The target in these notes is a carrier domain-containing protein from Nocardioides, and the sequence used may be only one domain of it.

Target sequence: MTHEDMTLSEQLLRECAAIPVDTDDGELTAIAIAIHLEESLGCVVPADRLDRDHLVPSVALERTVRELRGES

Starting nanobody, the binder: QVQLVESGGGLVQAGGSLRLACIASGRTSDITAVAWFRQAPGKEREFVAAILIRNGNTYYGESVKGRFTISRDNAKNTVYLQMNRLKPEDTAVYFCAALRVYLGDSGGLLIDEFWGQGTQVTVSS

Co-folded model of the target and the binder:
């Protein structure tokens, strides 16, 4: 049974976690994640969040997604 | 199916400026971002700057913030990197990359990358 209670945040985290790590280039990964977040959330990722430290580790990505969505 | 050509590299004195161009041809309508990277001999490739095509947002690596500006000329399918106040540490081969980012069949993000050949920038002291 497909479960409808998966939040948009959980879906975005799953989608981004499956991205192939291309040659350990965390900056490419961060750019791809930022594009996807902007398209999915209709937002702008702030320049001070567009880096591997905020977008690539799973805990950091989760925090960034919450901030973009206005969640605490 | 996308070809990129960089130009504008060369030799410049520290404190000087150069403007690089990344000219795209082929099937460019699906490109979601253009980025500049650089690689000095014996070092890993380093992110320099990116521009997101849909909204025009720009992003910069820490080592170049305030000195480099990425911009886009839609009429020419060209992305520029204006490099000011150049330092010897900026010496590298500069590559542009075009990225297409999309969801794959498995529901995960995929990246298609298209890279230029690179252009040498040498900053002398």
């Amino acid at each position: 049974m497909t479960h409808e209670d998966m939040t948009l945040s959980e879906q975005l985290l799953r989608e981004c976690a499956a991205i192939p790590v291309d040659t350990d280039d965390g900056e490419l990964t961060a750019i791809a994640i930022a594009i996807h977040l902007e398209e999915s959330l209709g937002c702008v990722v702030p320049a001070d969040r567009l880096d591997r430290d905020h977008l690539v580790p799973s805990v950091a990505l989760e925090r960034t997604v919450r901030e973009l969505r206005g969640e605490s | 199916q996308v070809q990129l050509v960089e130009s504008g590299g060369g030799l410049v004195q520290a404190g000087g400026s150069l403007r690089l161009a990344c000219i795209a041809s082929g099937r460019t309508s699906d490109i979601t971002a253009v980025a500049w990277f650089r690689q000095a001999p014996g070092k890993e490739r380093e992110f320099v700057a990116a521009i997101l095509i849909r909204n025009g947002n720009t992003y910069y690596g820490e080592s170049v913030k305030g000195r480099f500006t990425i911009s886009r000329d839609n009429a020419k399918n060209t992305v520029y990197l204006q490099m000011n106040r150049l330092k010897p540490e900026d010496t590298a081969v500069y590559f542009c990359a075009a990225l297409r980012v999309y969801l794959g069949d498995s529901g995960g993000l995929l990246i298609d990358e298209f890279w230029g050949q690179g252009t040498q920038v040498t900053v002398s002291s």

Residues are numbered sequentially along each chain as shown, so the nanobody numbers do not follow an antibody scheme. Both structures and outcomes were computed, not measured: the effect of each swap was inferred from how a structure prediction model rated the interface. Whether any of these designs really binds is unknown.

The site on the target combined a greasy centre with an acidic surround. Target residues L28, I31, A32 and I35 offered nonpolar surface, while target residues E15, E27, E38 and E39 brought negative charge. Loop residues V44, V45 and L50 lay at another part of the site. In the starting pose, binder residues L99, V101, L109 and I111, all in CDR3, covered much of the nonpolar surface. From CDR2, L52 packed against target I35, and N55 and Y59 hydrogen-bonded to target E38. In the framework, binder F47 packed against target E27 and I31, and binder R45 formed a salt bridge with target D25. The starting design was the first reference.

Trial 1 was L109Q, in CDR3. Binder L109 packed against target C16, I19, I33 and H36, and its backbone hydrogen-bonded to the backbone of target E15. The swap kept a side chain of similar length but made its end polar. After L109Q, the binder was predicted to bind more loosely, so the reference was unchanged. The model gave no dependable placement for Q109, so its contacts cannot be read. A plausible reason is the cost of putting a polar amide where leucine had mostly nonpolar company.

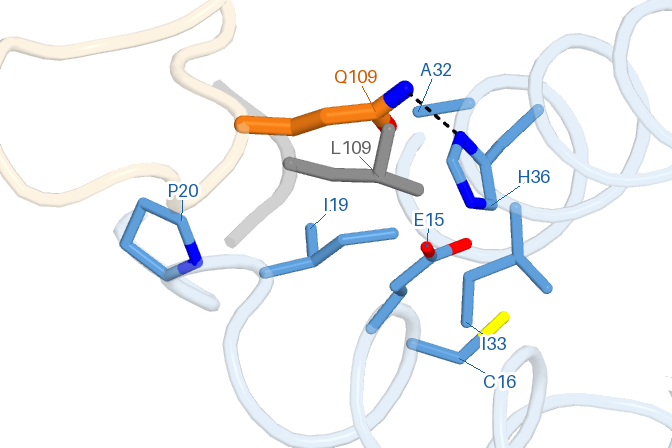
Close-up of L109Q, with the old side chain in gray, the new one in orange and target residues E15, C16, I19, P20, A32, I33 and H36 in blue. Only one of the repeated predictions is pictured each time, with dashes for its possible hydrogen bonds; some don't hold up in repeat predictions, and the text doesn't count them.

Trial 2 was I111M, also in CDR3. Binder I111 packed against target I19 and A32. Methionine is nonpolar too, but longer and unbranched. I111M improves binding, by prediction, and it was carried into the reference. M111 kept its packing on target A32 and exchanged I19 for L28, while binder E113 lost its own packing on L28. The flexible, nonpolar methionine may have suited this greasy patch better.

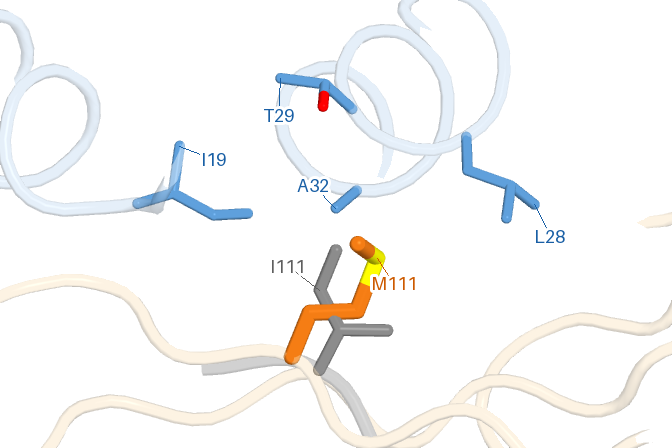
Close-up of I111M beside target residues I19, L28, T29 and A32.

Trial 3 was T32G, in CDR1. Binder T32 packed against target I35, and glycine would remove its side chain altogether. Here is the call for T32G: predicted binding is up. The swap joined the reference. G32 made only slight contact with I35, and binder E113 regained its packing on target L28. The contacts do not fully explain the gain, since the swap itself gave up packing.

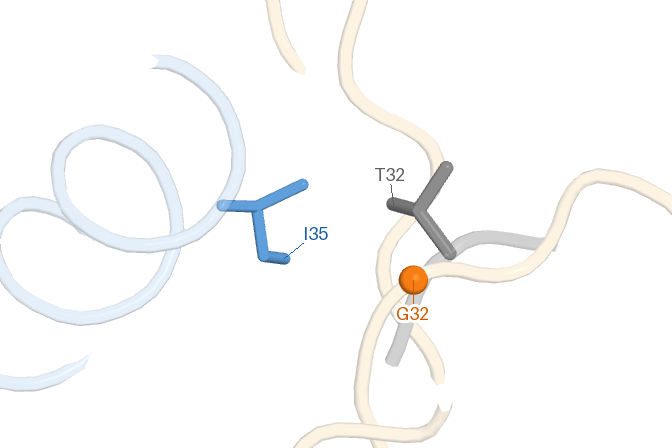
Close-up of T32G beside target residue I35.

Trial 4 paired L99F with G108T, both in CDR3. Binder L99 packed against target L28 and I31, and binder G108 lay close to target E15 and A18 with little real contact. Introduced into the reference, the pair was predicted to produce a loss in binding to the target, and neither swap was kept. F99 still packed against L28 and I31, and T108 now packed against A18. Binder L109, however, lost its backbone hydrogen bonds with E15 and I19 and its packing on I33. Added bulk may have disturbed that neighbour, but the trial cannot say which swap was responsible.

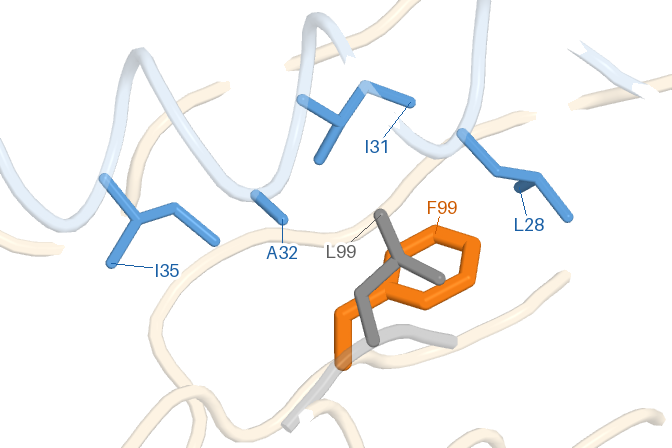
Close-up of L99F beside target residues L28, I31, A32 and I35.

Trial 5 combined A33W and A35M in CDR1 with T58Y in CDR2. All three enlarged a side chain. Binder A33 lightly touched target I31 and I35, A35 lightly touched I31, and T58 lightly touched A47. Following these swaps, this binder was predicted to bind the target far less tightly, and the reference stood. No trustworthy pose emerged, so new contacts cannot be assigned. Too much bulk is a reasonable suspicion, though the three swaps were not separated.

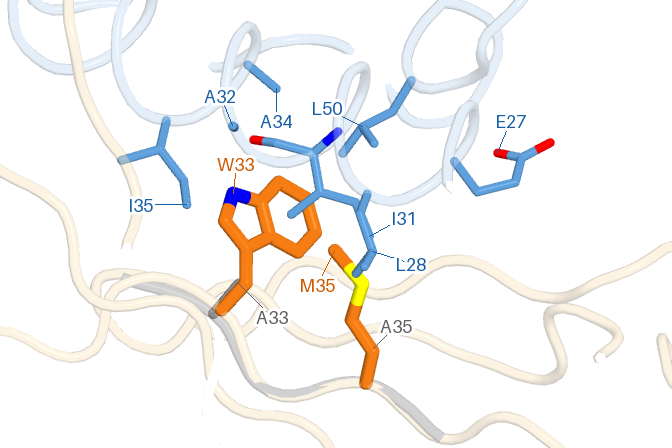
Close-up of A33W and A35M, with the variant laid onto the earlier design's pose, beside target residues E27, L28, I31, A32, A34, I35 and L50.

Trial 6 was V101Y, in CDR3. Binder V101 packed against target A32 and I35, and tyrosine would bring a large ring with a polar hydroxyl. After V101Y, the binder was predicted to bind much more loosely, and V101 stayed. Y101 packed against I35, H36 and E39 but no longer against A32. Elsewhere, binder F47 gained packing on I31, L103 lost its packing on E15 and H36, and L109 lost its backbone hydrogen bond with E15. The larger side chain probably did not fit without displacing its CDR3 neighbours.

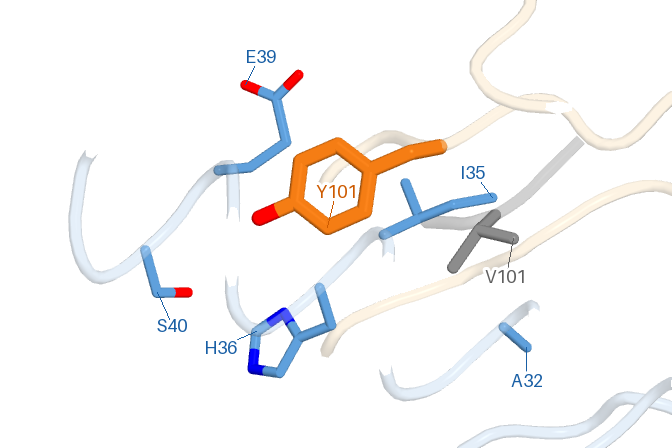
Close-up of V101Y beside target residues A32, I35, H36, E39 and S40.

Trial 7 brought together L52I in CDR2 with L103I and L109D in CDR3. Binder L52 packed against target I35, and L103 against E15 and H36. L109 packed against C16, I19, I33 and H36, with backbone hydrogen bonds to E15 and I19. L52I, L103I and L109D together weaken binding by a large margin, according to the prediction, and none was carried forward. The new side chains had no reliable placement. Aspartate placed a negative charge near target E15 and among nonpolar residues, a likely problem, but the effects of the two isoleucines remain hidden.

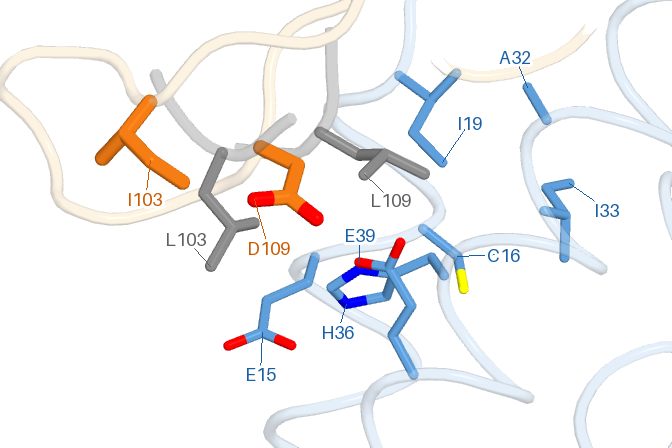
Close-up of L109D and L103I beside target residues E15, C16, I19, A32, I33, H36 and E39.

Trial 8 paired N57Q in CDR2 with L109A in CDR3. The side chain of binder N57 hydrogen-bonded to the backbone of target V45. L109 had the packing and backbone bonds just described. One swap lengthened an amide; the other trimmed a leucine while keeping it nonpolar. Here is the call for N57Q with L109A: predicted binding is up. Both entered the reference. Q57 kept its bond to the V45 backbone, added a hydrogen bond to E38 and packed against V44. A109 packed against E15, I19 and H36 and kept the backbone bond with E15, though not the one with I19. The longer amide's extra reach may have helped, but the pair does not show how the gain was shared.

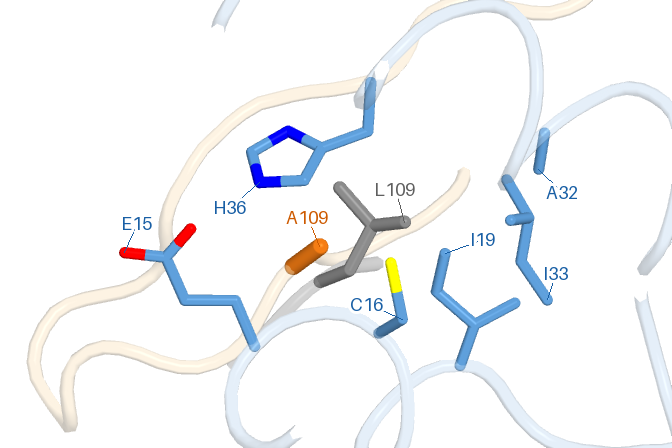
Close-up of L109A beside target residues E15, C16, I19, A32, I33 and H36.

Trial 9 was L52K, in CDR2. In the current reference, binder L52 packed against target A34 and L50. Lysine offered a positive charge to an acidic neighbourhood, at the price of a nonpolar side chain. Introduced into the reference, L52K was predicted to produce a loss in binding to the target, so L52 remained. K52 did form a salt bridge with E38 and packed against I35 and E38. Yet A33 lost packing on I35, N55 lost packing on V44, and Y59 lost its hydrogen bond to E27. The new salt bridge probably did not repay the loss of leucine's nonpolar packing.

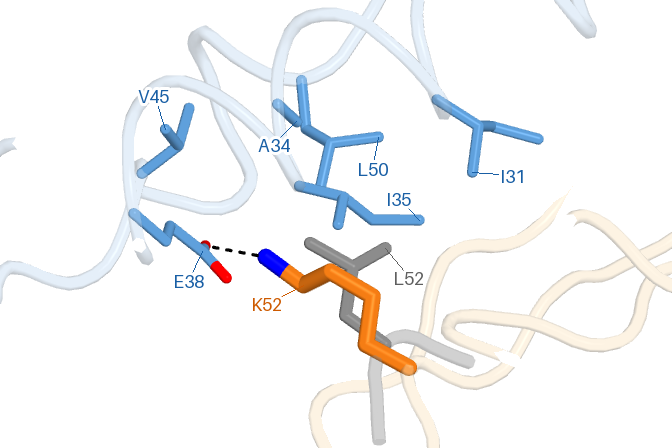
Close-up of L52K beside target residues I31, A34, I35, E38, V45 and L50.

Trial 10 combined N55H and Y59R in CDR2 with G108T in CDR3. Binder N55 hydrogen-bonded to target E38 and to the backbone of C43, and packed against V44. Y59 hydrogen-bonded to E27 and packed against L50, while G108 only grazed E15 and A18. Following these swaps, this binder was predicted to bind the target about as tightly as the reference, and none was adopted. H55 kept only the V44 packing. R59 packed against L50 and D51 and hydrogen-bonded to the L50 backbone, and T108 packed against A18. Gains and losses may have offset one another, but the individual effects are unknown.

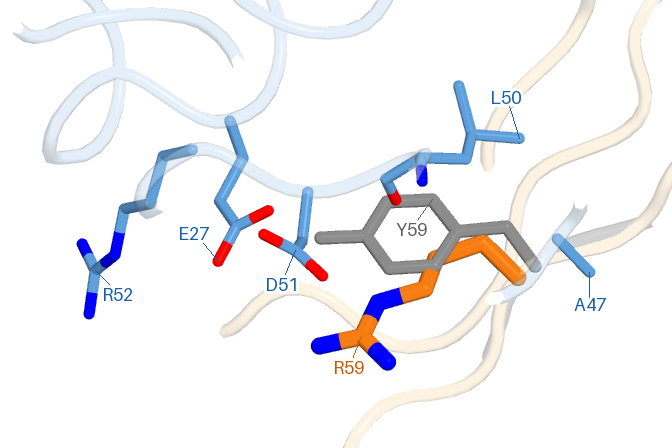
Close-up of Y59R beside target residues E27, A47, L50, D51 and R52.

Trial 11 paired A35I in CDR1 with V101T in CDR3. Binder A35 barely met target I31, whereas V101 packed against A32, I35 and H36. After A35I and V101T, the binder was predicted to bind more loosely, and the reference kept A35 and V101. I35 of the binder now packed against target I31, but T101 packed only against A32. Threonine's polar hydroxyl may have suited this nonpolar spot poorly, although A35I could also have contributed.

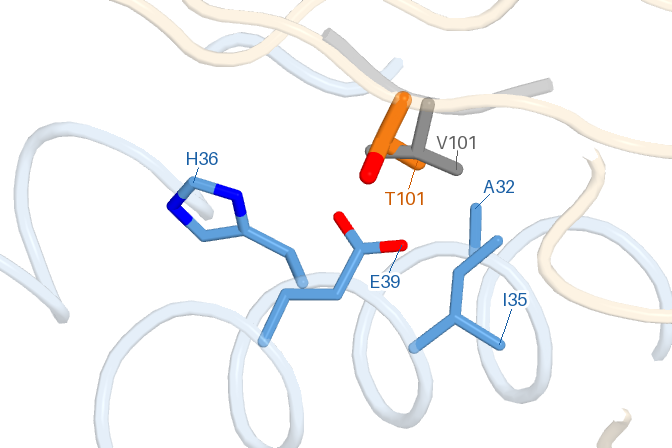
Close-up of V101T beside target residues A32, I35, H36 and E39.

Trial 12 combined T28I in CDR1, N55S in CDR2 and Y102R in CDR3. Binder N55 held target E38 and the C43 backbone by hydrogen bonds and packed against V44. T28 and Y102 had no steady contact with the target. T28I, N55S and Y102R together improve binding, by prediction, and all three were carried forward. S55 kept the E38 hydrogen bond and V44 packing but gave up the bond to C43. I28 and R102 still had no lasting target contact. Elsewhere, F47 packed against I31, R54 against E39, and Y59 hydrogen-bonded to the R52 backbone. These additions fit the gain, but no single swap can claim it.

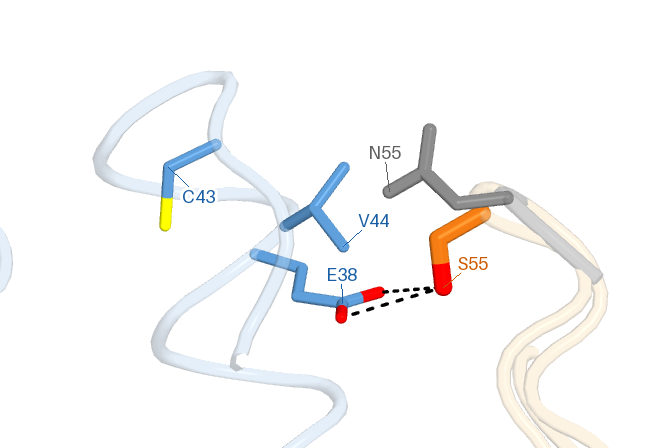
Close-up of N55S beside target residues E38, C43 and V44.

Trial 13 was G32D, in CDR1. Binder G32 came near target I35 and E39 without substantial contact. Aspartate would restore a side chain and add negative charge. Here is the call for G32D: predicted binding is down. Glycine stayed in the reference. D32 packed against I35, but its charge lay close to the like charge of E39. Repulsion between them is the likely reason.

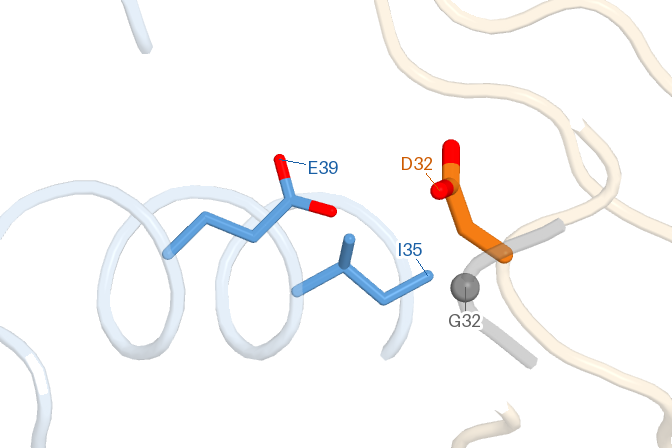
Close-up of G32D beside target residues I35 and E39.

Trial 14 was E113W, in CDR3. Binder E113 had only light contact with target L28, and tryptophan would offer a broad aromatic surface. Introduced into the reference, E113W was predicted to produce a large loss in binding to the target, and E113 was retained. W113 packed against L28 and I31, apparently a better set of contacts. Meanwhile, F47 lost I31, R54 lost E39 and L99 lost L28. The bulky ring may have disturbed these neighbours, though the contacts alone do not account for so large a drop.

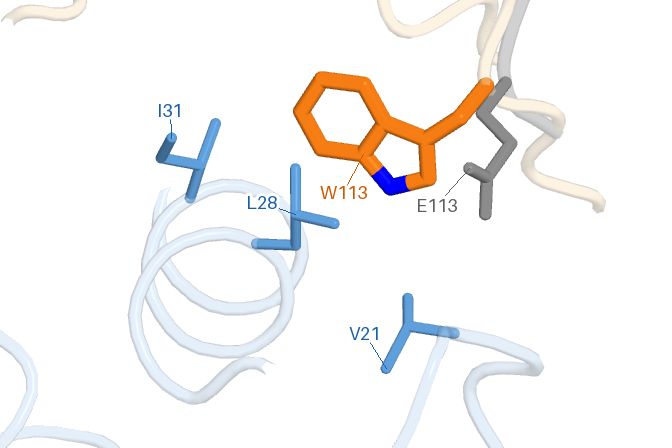
Close-up of E113W beside target residues V21, L28 and I31.

Trial 15 combined L52T and Y59F in CDR2 with E113Y in CDR3. Binder L52 packed against target A34 and L50. Y59 hydrogen-bonded to E27 and the R52 backbone and packed against E27, I31, L50 and D51. E113 touched L28 lightly. Following these swaps, this binder was predicted to bind the target far less tightly, and all three were set aside. T52 made only slight contact with I35 and E38, F59 kept packing on I31 and L50, and Y113 still just touched L28. Phenylalanine lacks the hydroxyl needed for tyrosine's side-chain hydrogen bonds, which may be part of the loss.

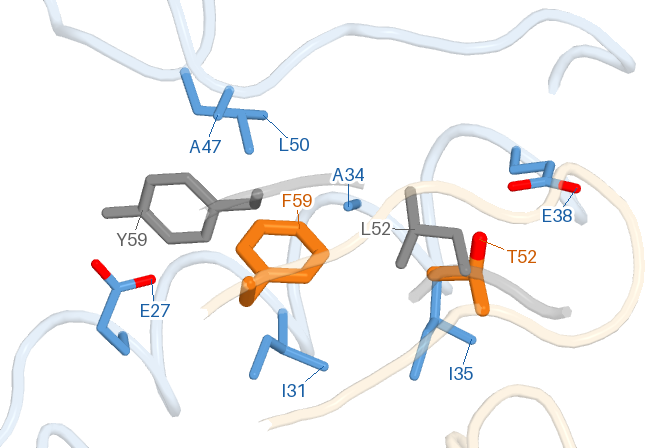
Close-up of Y59F and L52T beside target residues E27, I31, A34, I35, E38, A47 and L50.

Trial 16 was R54Q, in CDR2. Binder R54 packed against target E38, E39 and G42 and hydrogen-bonded to the C43 backbone. Glutamine is shorter and uncharged, but can still hydrogen-bond. After R54Q, the binder was predicted to bind about as before, and R54 was kept. Q54 hydrogen-bonded to the E38 backbone in place of the arginine's contacts. That new bond may have compensated for what was lost.

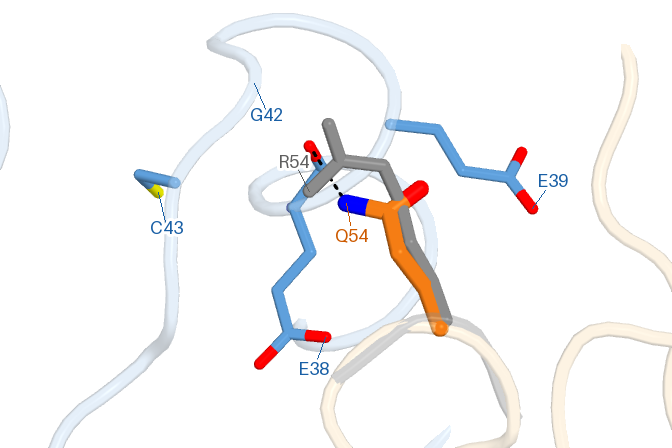
Close-up of R54Q beside target residues E38, E39, G42 and C43.

The overall best was the reference formed in trial 12, predicted to bind far better than the starting design. It carried T28I, T32G, N55S, N57Q, Y102R, L109A and I111M.

Final binder sequence: QVQLVESGGGLVQAGGSLRLACIASGRISDIGAVAWFRQAPGKEREFVAAILIRSGQTYYGESVKGRFTISRDNAKNTVYLQMNRLKPEDTAVYFCAALRVRLGDSGGALMDEFWGQGTQVTVSS

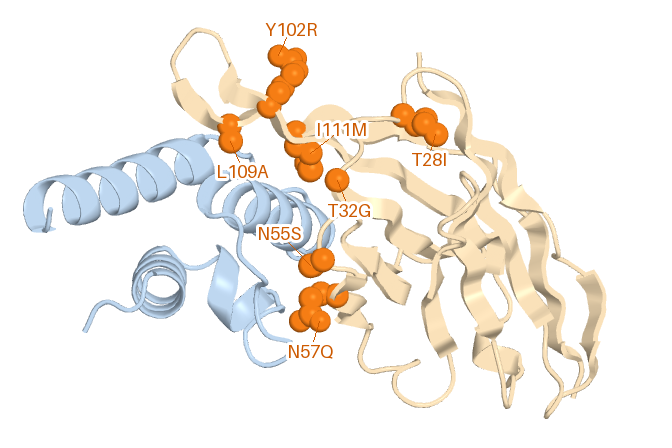
The whole final complex, with the target in pale blue, the binder in pale orange and the side chains that differ from the start shown as orange spheres.

What the predictions favor for this target is a nonpolar CDR3 core, with size matched to position. Binder L99 and M111 covered target L28, with L99 also reaching I31 and M111 reaching A32. V101 met A32, I35 and H36; tyrosine there was strongly disfavored, and threonine lost ground in a paired trial. At 109, glutamine was disfavored alone and aspartate within a poor combination, while small, nonpolar alanine belonged to a successful pair.

In CDR2, the predictions favor leucine at 52 over lysine; isoleucine and threonine appeared only in losing combinations. Polar side chains suited 55 and 57, where S55 hydrogen-bonded to target E38 and Q57 to the V45 backbone, though neither swap was tested alone. Y59 joined packing with hydrogen bonding, but its replacements were never isolated. R54 tolerated glutamine.

Glycine was favored at 32, where aspartate faced target E39. Small residues at 33 and 35 remain the cautious choice, since larger ones appeared only in losing combinations. E113 is also worth keeping, despite its light contact. Above all, the predictions advise against adding negative charge beside the target's glutamates, burying polar groups in the greasy centre, or assuming that a bulkier side chain with more contacts will raise predicted binding.